# Replacements in a minibinder against an excisionase family protein

The target was the excisionase family DNA binding protein from *Nonomuraea rubra*.

Target sequence: MQTEEPITSVGRTETVACAACVGARFMSVGEAETVLGASKEYLYSGLRNGKFPGTSYGRARVILRSFVEEFVAQVETGRRIEFEEFAAEWRNSLEAAS

Starting binder: SLERELERRAKERLALDLLPFFRQELAEVRAGGPANASEDTRQEGRDYIEAMRDMIRDFPGTPLAREAREVRREHIRVFGQ

Folding the sequences together gives this model.
């Protein structure tokens, strides 16, 4: 069985295309609204007030993807926790790490 | 002042973190077909265009501003001004 790659396999740009993984660090508020079932107003307020981990520049606001995905993962394993409580735990862990 | 310089450096770091995300968001919109983008997605794209205009203004002559200009141009092709 020959597994020789075609010449286009030189496109190790897939390694460079994993540079798009850097952009995956964040999630738009619109995507978070869909994933969490939370309102945009709630999410924007939490980002503005520092309740949720994220970043902003002018009107552009984004939330940390790992934060949202870790919440969802915990809920899927049966943990009974509200998003705002999880956010508080996240903040507390960041402060304790100082 | 020292406080203003620290804020400026933090602002530049935030911008550097955001540009890869803007690129990825645009790539996803293009892959899904720009005509299929929701109004919310289109509004986010316009907000990103505005943010990159601010980056160019805030950090003129830097590699950040040059990259922001390139990414912004691509966003405008998809979302308009």
């Amino acid at each position: 069985m020959q597994t020789e790659e075609p010449i286009t396999s030189v496109g190790r740009t897939e390694t460079v295309a994993c540079a798009a993984c850097v952009g995956a660090r964040f999630m738009s508020v619109g995507e978070a609204e869909t994933v969490l079932g939370a309102s945009k107003e709630y999410l924007y307020s939490g980002l503005r007030n520092g309740k949720f981990p994220g970043t902003s520049y002018g009107r552009a606001r984004v939330i940390l993807r790992s934060f949202v995905e870790e919440f969802v993962a915990q809920v899927e394993t049966g943990r009974r926790i509200e998003f705002e409580e999880f956010a508080a735990e996240w903040r507390n862990s960041l402060e304790a790490a100082s | 002042s020292l406080e203003r310089e620290l804020e400026r450096r933090a602002k530049e770091r935030l911008a550097l973190d955001l540009l890869p995300f803007f690129r990825q968001e645009l790539a996803e919109v293009r892959a899904g077909g720009p005509a299929n983008a929701s109004e919310d997605t289109r509004q986010e794209g316009r907000d990103y265009i505005e943010a990159m205009r601010d980056m160019i203004r805030d950090f003129p002559g830097t590699p950040l501003a040059r990259e922001a200009r390139e990414v912004r141009r691509e966003h405008i092709r998809v979302f308009g001004q």

All structures and binding outcomes here were predicted by computer, and none was measured.

## Step 1: F59W

Binder F59, in a loop, rested against target Y57. Its replacement with tryptophan was predicted to be harmless, and the starting design remained the parent. W59 only grazed Y57, so the larger ring apparently added nothing useful.

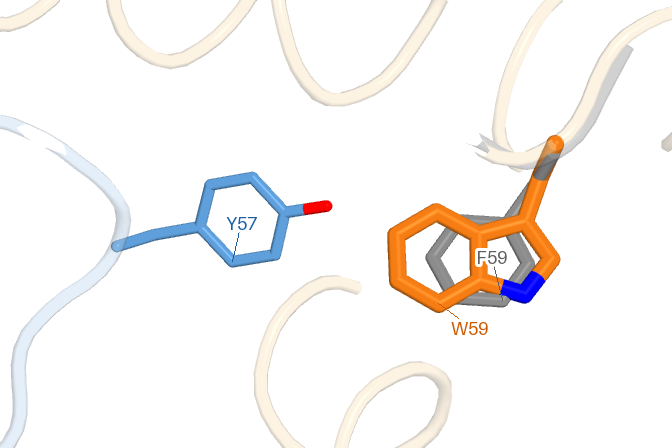
F59W near target Y57, with the old binder laid onto the new pose, the old side chain gray, the new one orange and target residues blue. Throughout, dashed lines are the polar contacts of just the one model drawn; a bond that most other predictions lack is treated as absent in the text.

## Step 2: L18N

L18, in the binder's first helix, lay against the target's strand residues T55 and V62. With asparagine there, the design was far less likely to bind, by the model, and was dropped. No reliable pose emerged. A polar amide was probably a poor substitute for leucine on this largely nonpolar patch.

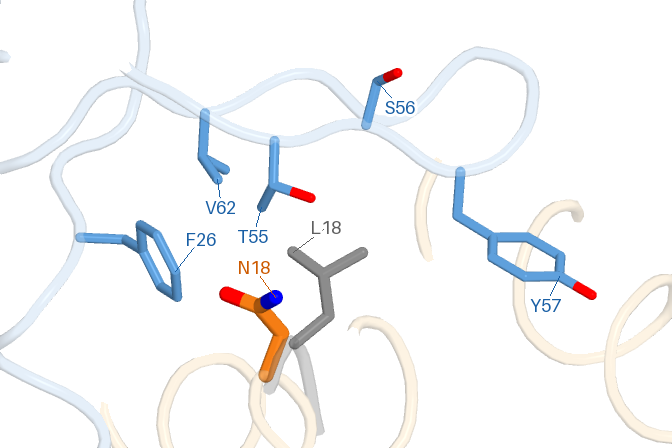
L18N laid onto the earlier pose, beside target F26, T55, Y57 and V62.

## Step 3: Q24N

Q24, further along the first helix, hydrogen-bonded to the backbone of target A24. The asparagine variant was predicted to bind better and became the parent. N24 only brushed target A20, G23 and A24. The shorter amide may have fitted more easily, but these contacts did not explain the gain.

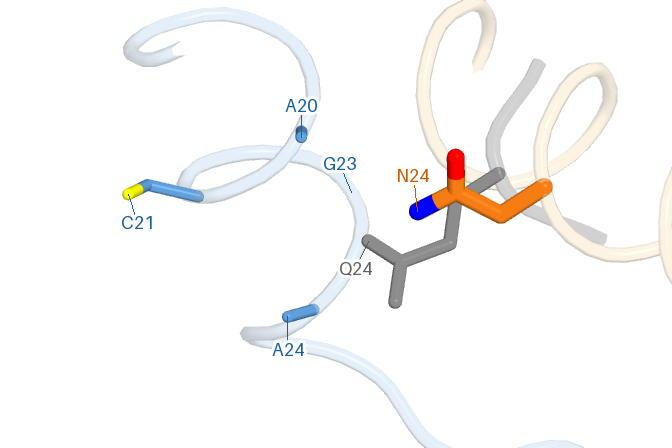
Q24N with target A20, C21, G23 and A24.

## Step 4: E28K and D54A

Binder E28, in the first helix, had no lasting target contact, while D54, in the second, leaned on target Y57. Together the replacements were predicted to be helpful, and both were carried forward.

K28 formed a salt bridge with target E31, though it also sat near the positive R65. A54 still touched Y57, and binder L18 lost contact with V62. Either pairing opposite charges or removing a carboxylate beside an aromatic ring could have helped.

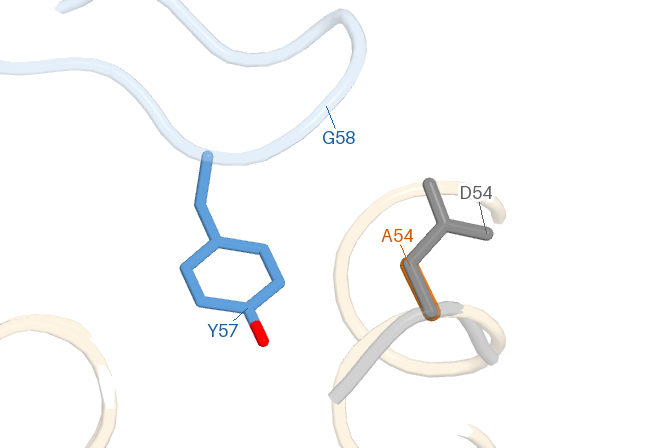
D54A with target Y57 and G58.

## Step 5: E25K

Binder E25, in the first helix, sat near the similarly charged target E31. Lysine here was predicted to bind worse, so the parent stayed. K25 merely skimmed target S28, and although binder L18 regained V62, K28 lost its salt bridge to E31. The reversal thus produced no new charge pair and may have disturbed the existing one.

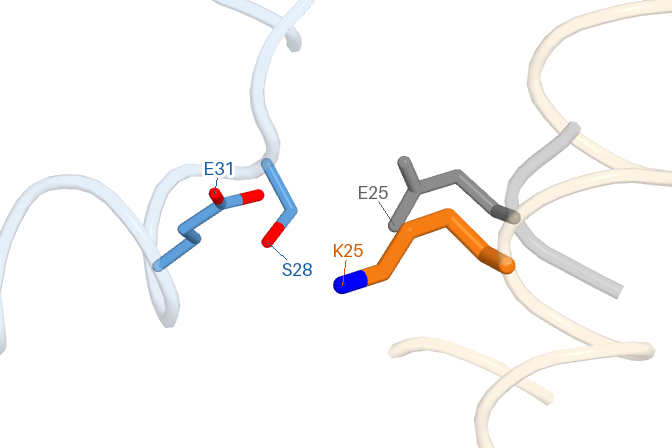
E25K with target S28 and E31.

## Step 6: D17W and D58F

In the first helix, binder D17 made a salt bridge with target R25, and in the second, D58 hydrogen-bonded to target Y57. The model made the double replacement less likely to bind, and it was set aside.

W17 lay against target R25 and F26, while F58 hardly reached Y57. Binder K11 and A15 left Y57, and L18 moved from T55 to Y57. Lost polar bonds or the rearranged packing could have been responsible.

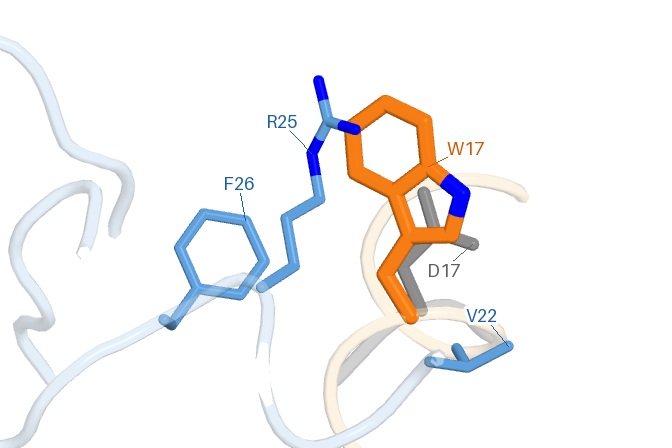
D17W with target V22, R25 and F26.

## Step 7: A51W

A51, in the binder's second helix, touched target Y57. Tryptophan left predicted binding about the same and was not kept. W51 spread across target T55, S56, Y57, A60 and V62, but the pose shifted. Binder L14, D17 and N24 gained contacts while K11, A15 and P20 lost theirs, so the gains and losses plausibly cancelled.

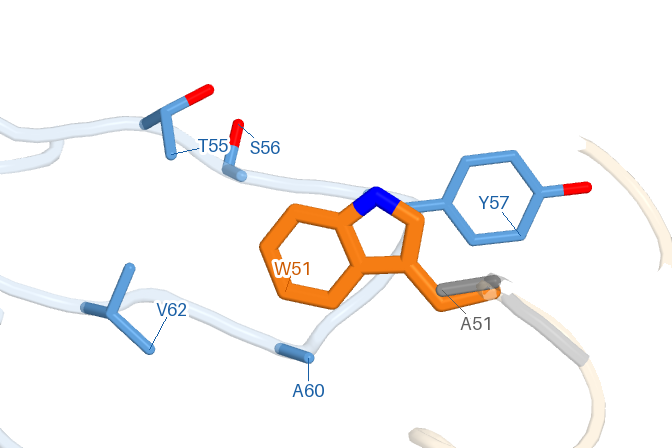
A51W with target T55, S56, Y57, A60 and V62, the old binder laid onto the new pose.

## Step 8: K11I and D40Q

Binder K11, in the first helix, lay along target Y57. D40, in the second, formed a salt bridge with target K40 but was also near the acidic E33. The pair was predicted to be neutral, leaving the parent in place.

I11 kept the Y57 contact, and Q40 hydrogen-bonded to target K40 and Y44. Glutamine gave up both an attraction and a repulsion, perhaps an even trade.

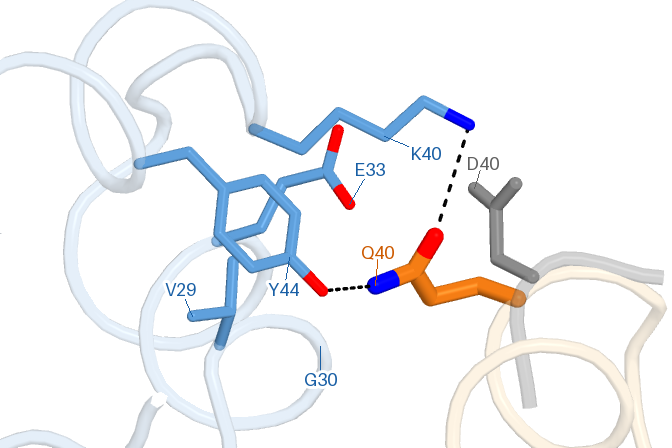
D40Q with target E33, K40 and Y44.

## Step 9: K28N and V29F

Binder K28 held the salt bridge to target E31, while its neighbor V29 had no persistent target contact. These replacements were predicted to be harmful and were discarded. Neither N28 nor F29 engaged the target consistently. Losing the lysine was a plausible cause, though an effect of the bulky phenylalanine could not be excluded.

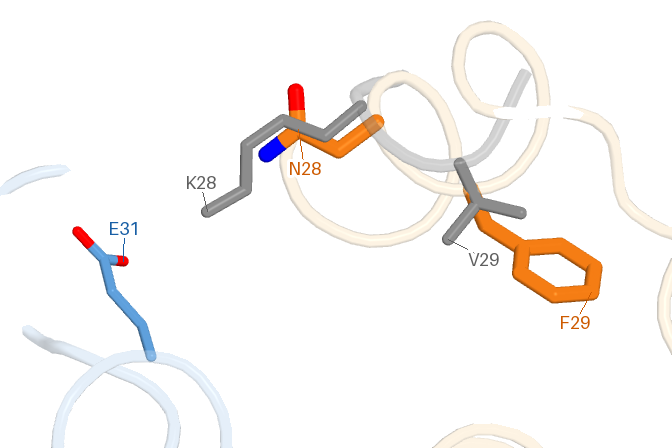
K28N and V29F with target E31.

## Step 10: F59Q

In this parent, binder F59 made only glancing contact with target Y57. The glutamine variant was about as likely to bind, by the model, and was not adopted. Q59 had no stable contact, while binder L14 and L18 took up Y57 and A15 let go. The loop's aromatic ring seemed dispensable.

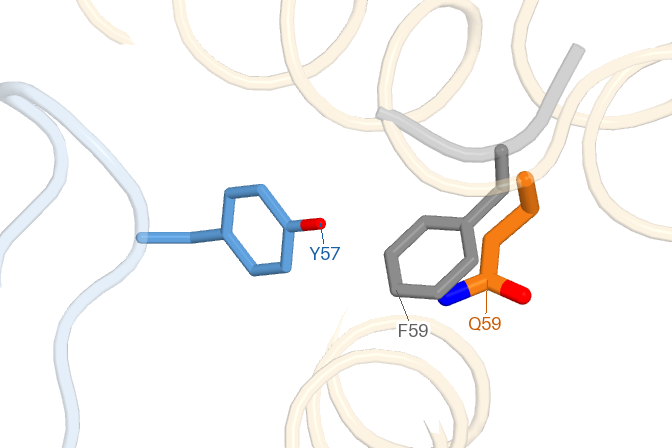
F59Q with target Y57.

## Step 11: F21A

F21, in the binder's first helix, covered target G23, F26, M27, S28 and V62. Cutting it down to alanine was predicted to improve binding, and this became the parent.

Binder A21 still touched target F26 and M27. Binder L14 gained F26, D17 settled against target R25, and E25 hydrogen-bonded to S28 and no longer faced E31's charge. The gain came despite binder P20 leaving V22 and K28 losing its salt bridge. Removing the ring may have let the helix seat more comfortably along this target loop.

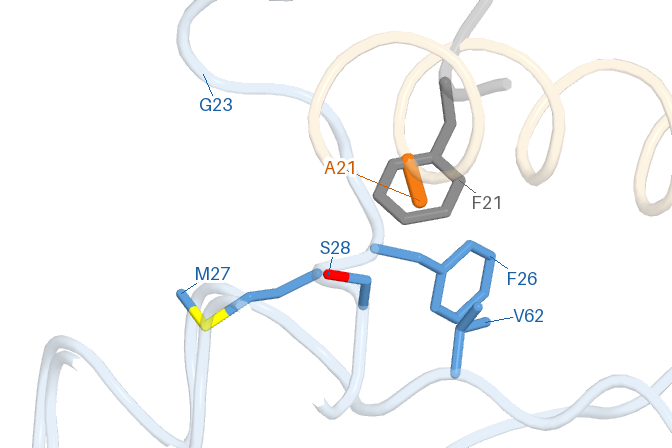
F21A with target G23, F26, M27, S28 and V62.

## Step 12: A54M and F59L

Binder A54 and F59 both touched target Y57. Replacing them made little predicted difference, and the parent stood. M54 reached Y57 and G58, while L59 made no lasting contact. Binder D47 gained a salt bridge to target R59, but L14 swapped F26 for Y57 and other packing was lost, possibly offsetting it.

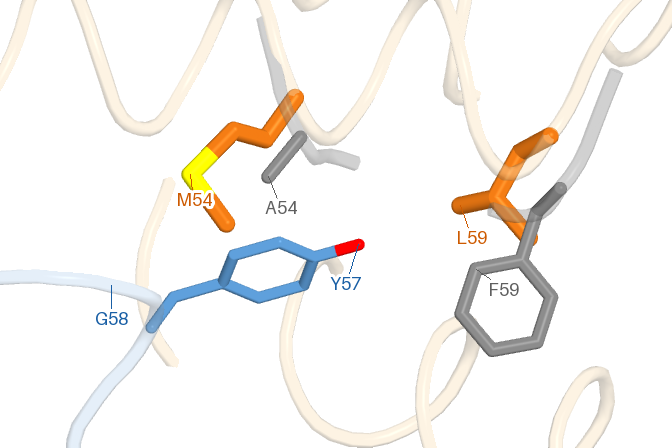
A54M and F59L with target Y57 and G58.

## Step 13: L14I and A51L

Binder L14, in the first helix, sat against target F26 and T55, and A51 against Y57. This variant was predicted to bind far worse and was abandoned.

Both new side chains touched Y57. Binder L18 also turned to Y57, losing F26 and T55, and D17 lost its packing against target R25. The first helix seemed to have slipped off its patch, which a new salt bridge from D47 to target R59 did not make up for. The earlier tolerance of W51 cast suspicion on isoleucine's branching near the backbone, but neither replacement was tested alone.

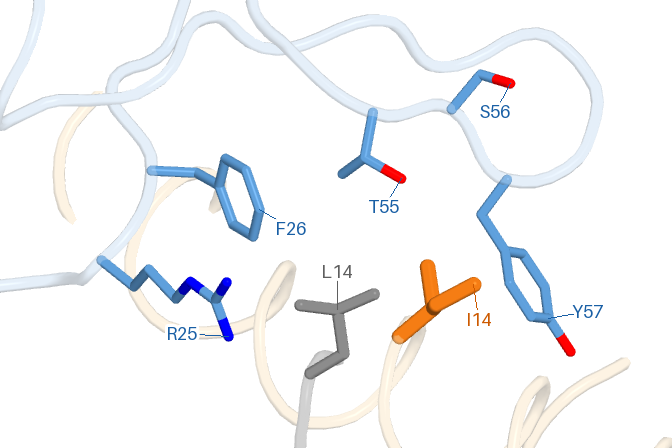
L14I with target R25, F26, T55 and Y57.

## Step 14: A54D and D58T

Binder A54 lay against target Y57, to which D58 hydrogen-bonded. The replacements were predicted to be harmless but were not retained. D54 both touched and hydrogen-bonded to Y57, perhaps standing in for D58, since T58 scarcely reached it. Binder L18 traded T55 for Y57 without a predicted penalty.

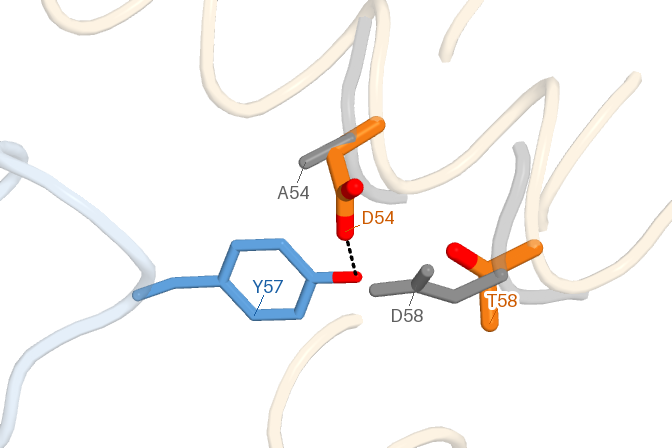
A54D and D58T with target Y57.

## Step 15: E25Q

Binder E25 now rested on target S28 and hydrogen-bonded to it and to the E31 backbone. By the model, the glutamine variant was no more or less likely to bind, so E25 stayed. Q25 kept only the packing against S28, which binder Y48 also reached. The glutamate's charge and hydrogen bonds appeared inessential.

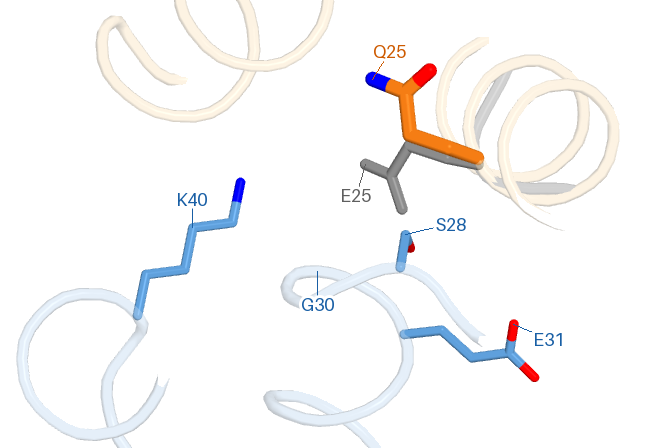
E25Q with target S28, G30, E31 and K40.

## Step 16: E25R

The same binder glutamate, bonded to target S28 and the E31 backbone, was replaced with arginine. Predicted binding held about level, and the parent was kept. Binder R25 lay against target S28 and G30, near the positive K40, while K28 lost its hold on E31 and T34. Positive charge alone therefore seemed not to explain the E25K result, which came from a parent that still had F21.

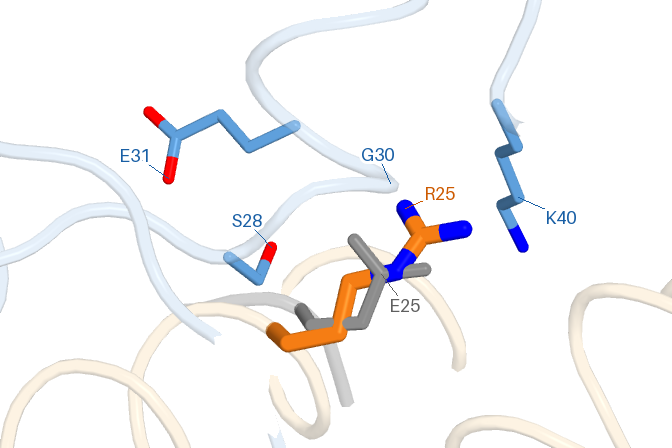
E25R with target S28, G30, E31 and K40.

## The final design

The best design came from step 11 and carried F21A, Q24N, E28K and D54A. It was predicted to bind far better than the start, with a confidently modelled interface.

Final binder: SLERELERRAKERLALDLLPAFRNELAKVRAGGPANASEDTRQEGRDYIEAMRAMIRDFPGTPLAREAREVRREHIRVFGQ

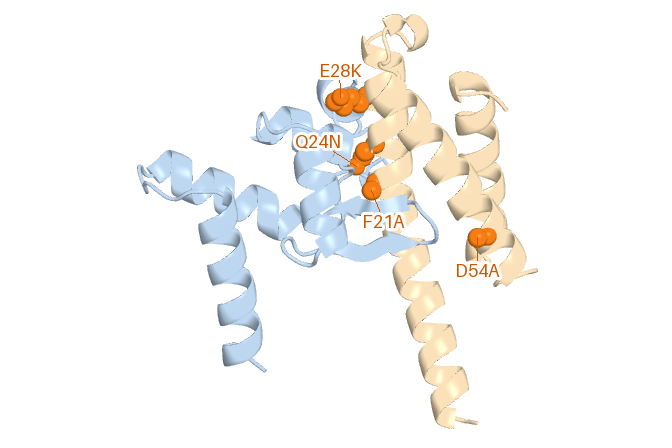
The final complex, with the target pale blue, the binder pale orange and side chains that differ from the start as orange spheres.

## What the predictions favored

The interface appeared to rest on the binder's first helix. The predictions favored leucines at 14 and 18 against target F26, T55 and V62, alanine over phenylalanine at 21, and asparagine at 24, which ended up hydrogen-bonded to the target C21 backbone. They also leaned toward D17 opposite target R25 and K28 near target E31 and T34, though both were changed only in pairs.

Around target Y57, binder positions 11, 51, 54 and 59 accepted varied side chains in some designs, but extra bulk brought no predicted gain. Binder 40 tolerated glutamine, and 25 tolerated glutamine or arginine once A21 was present.

The predictions argued most strongly against polar asparagine at 18 and the L14I/A51L pair. They also disfavored D17W/D58F, K28N/V29F, and lysine at 25 in the F21 background.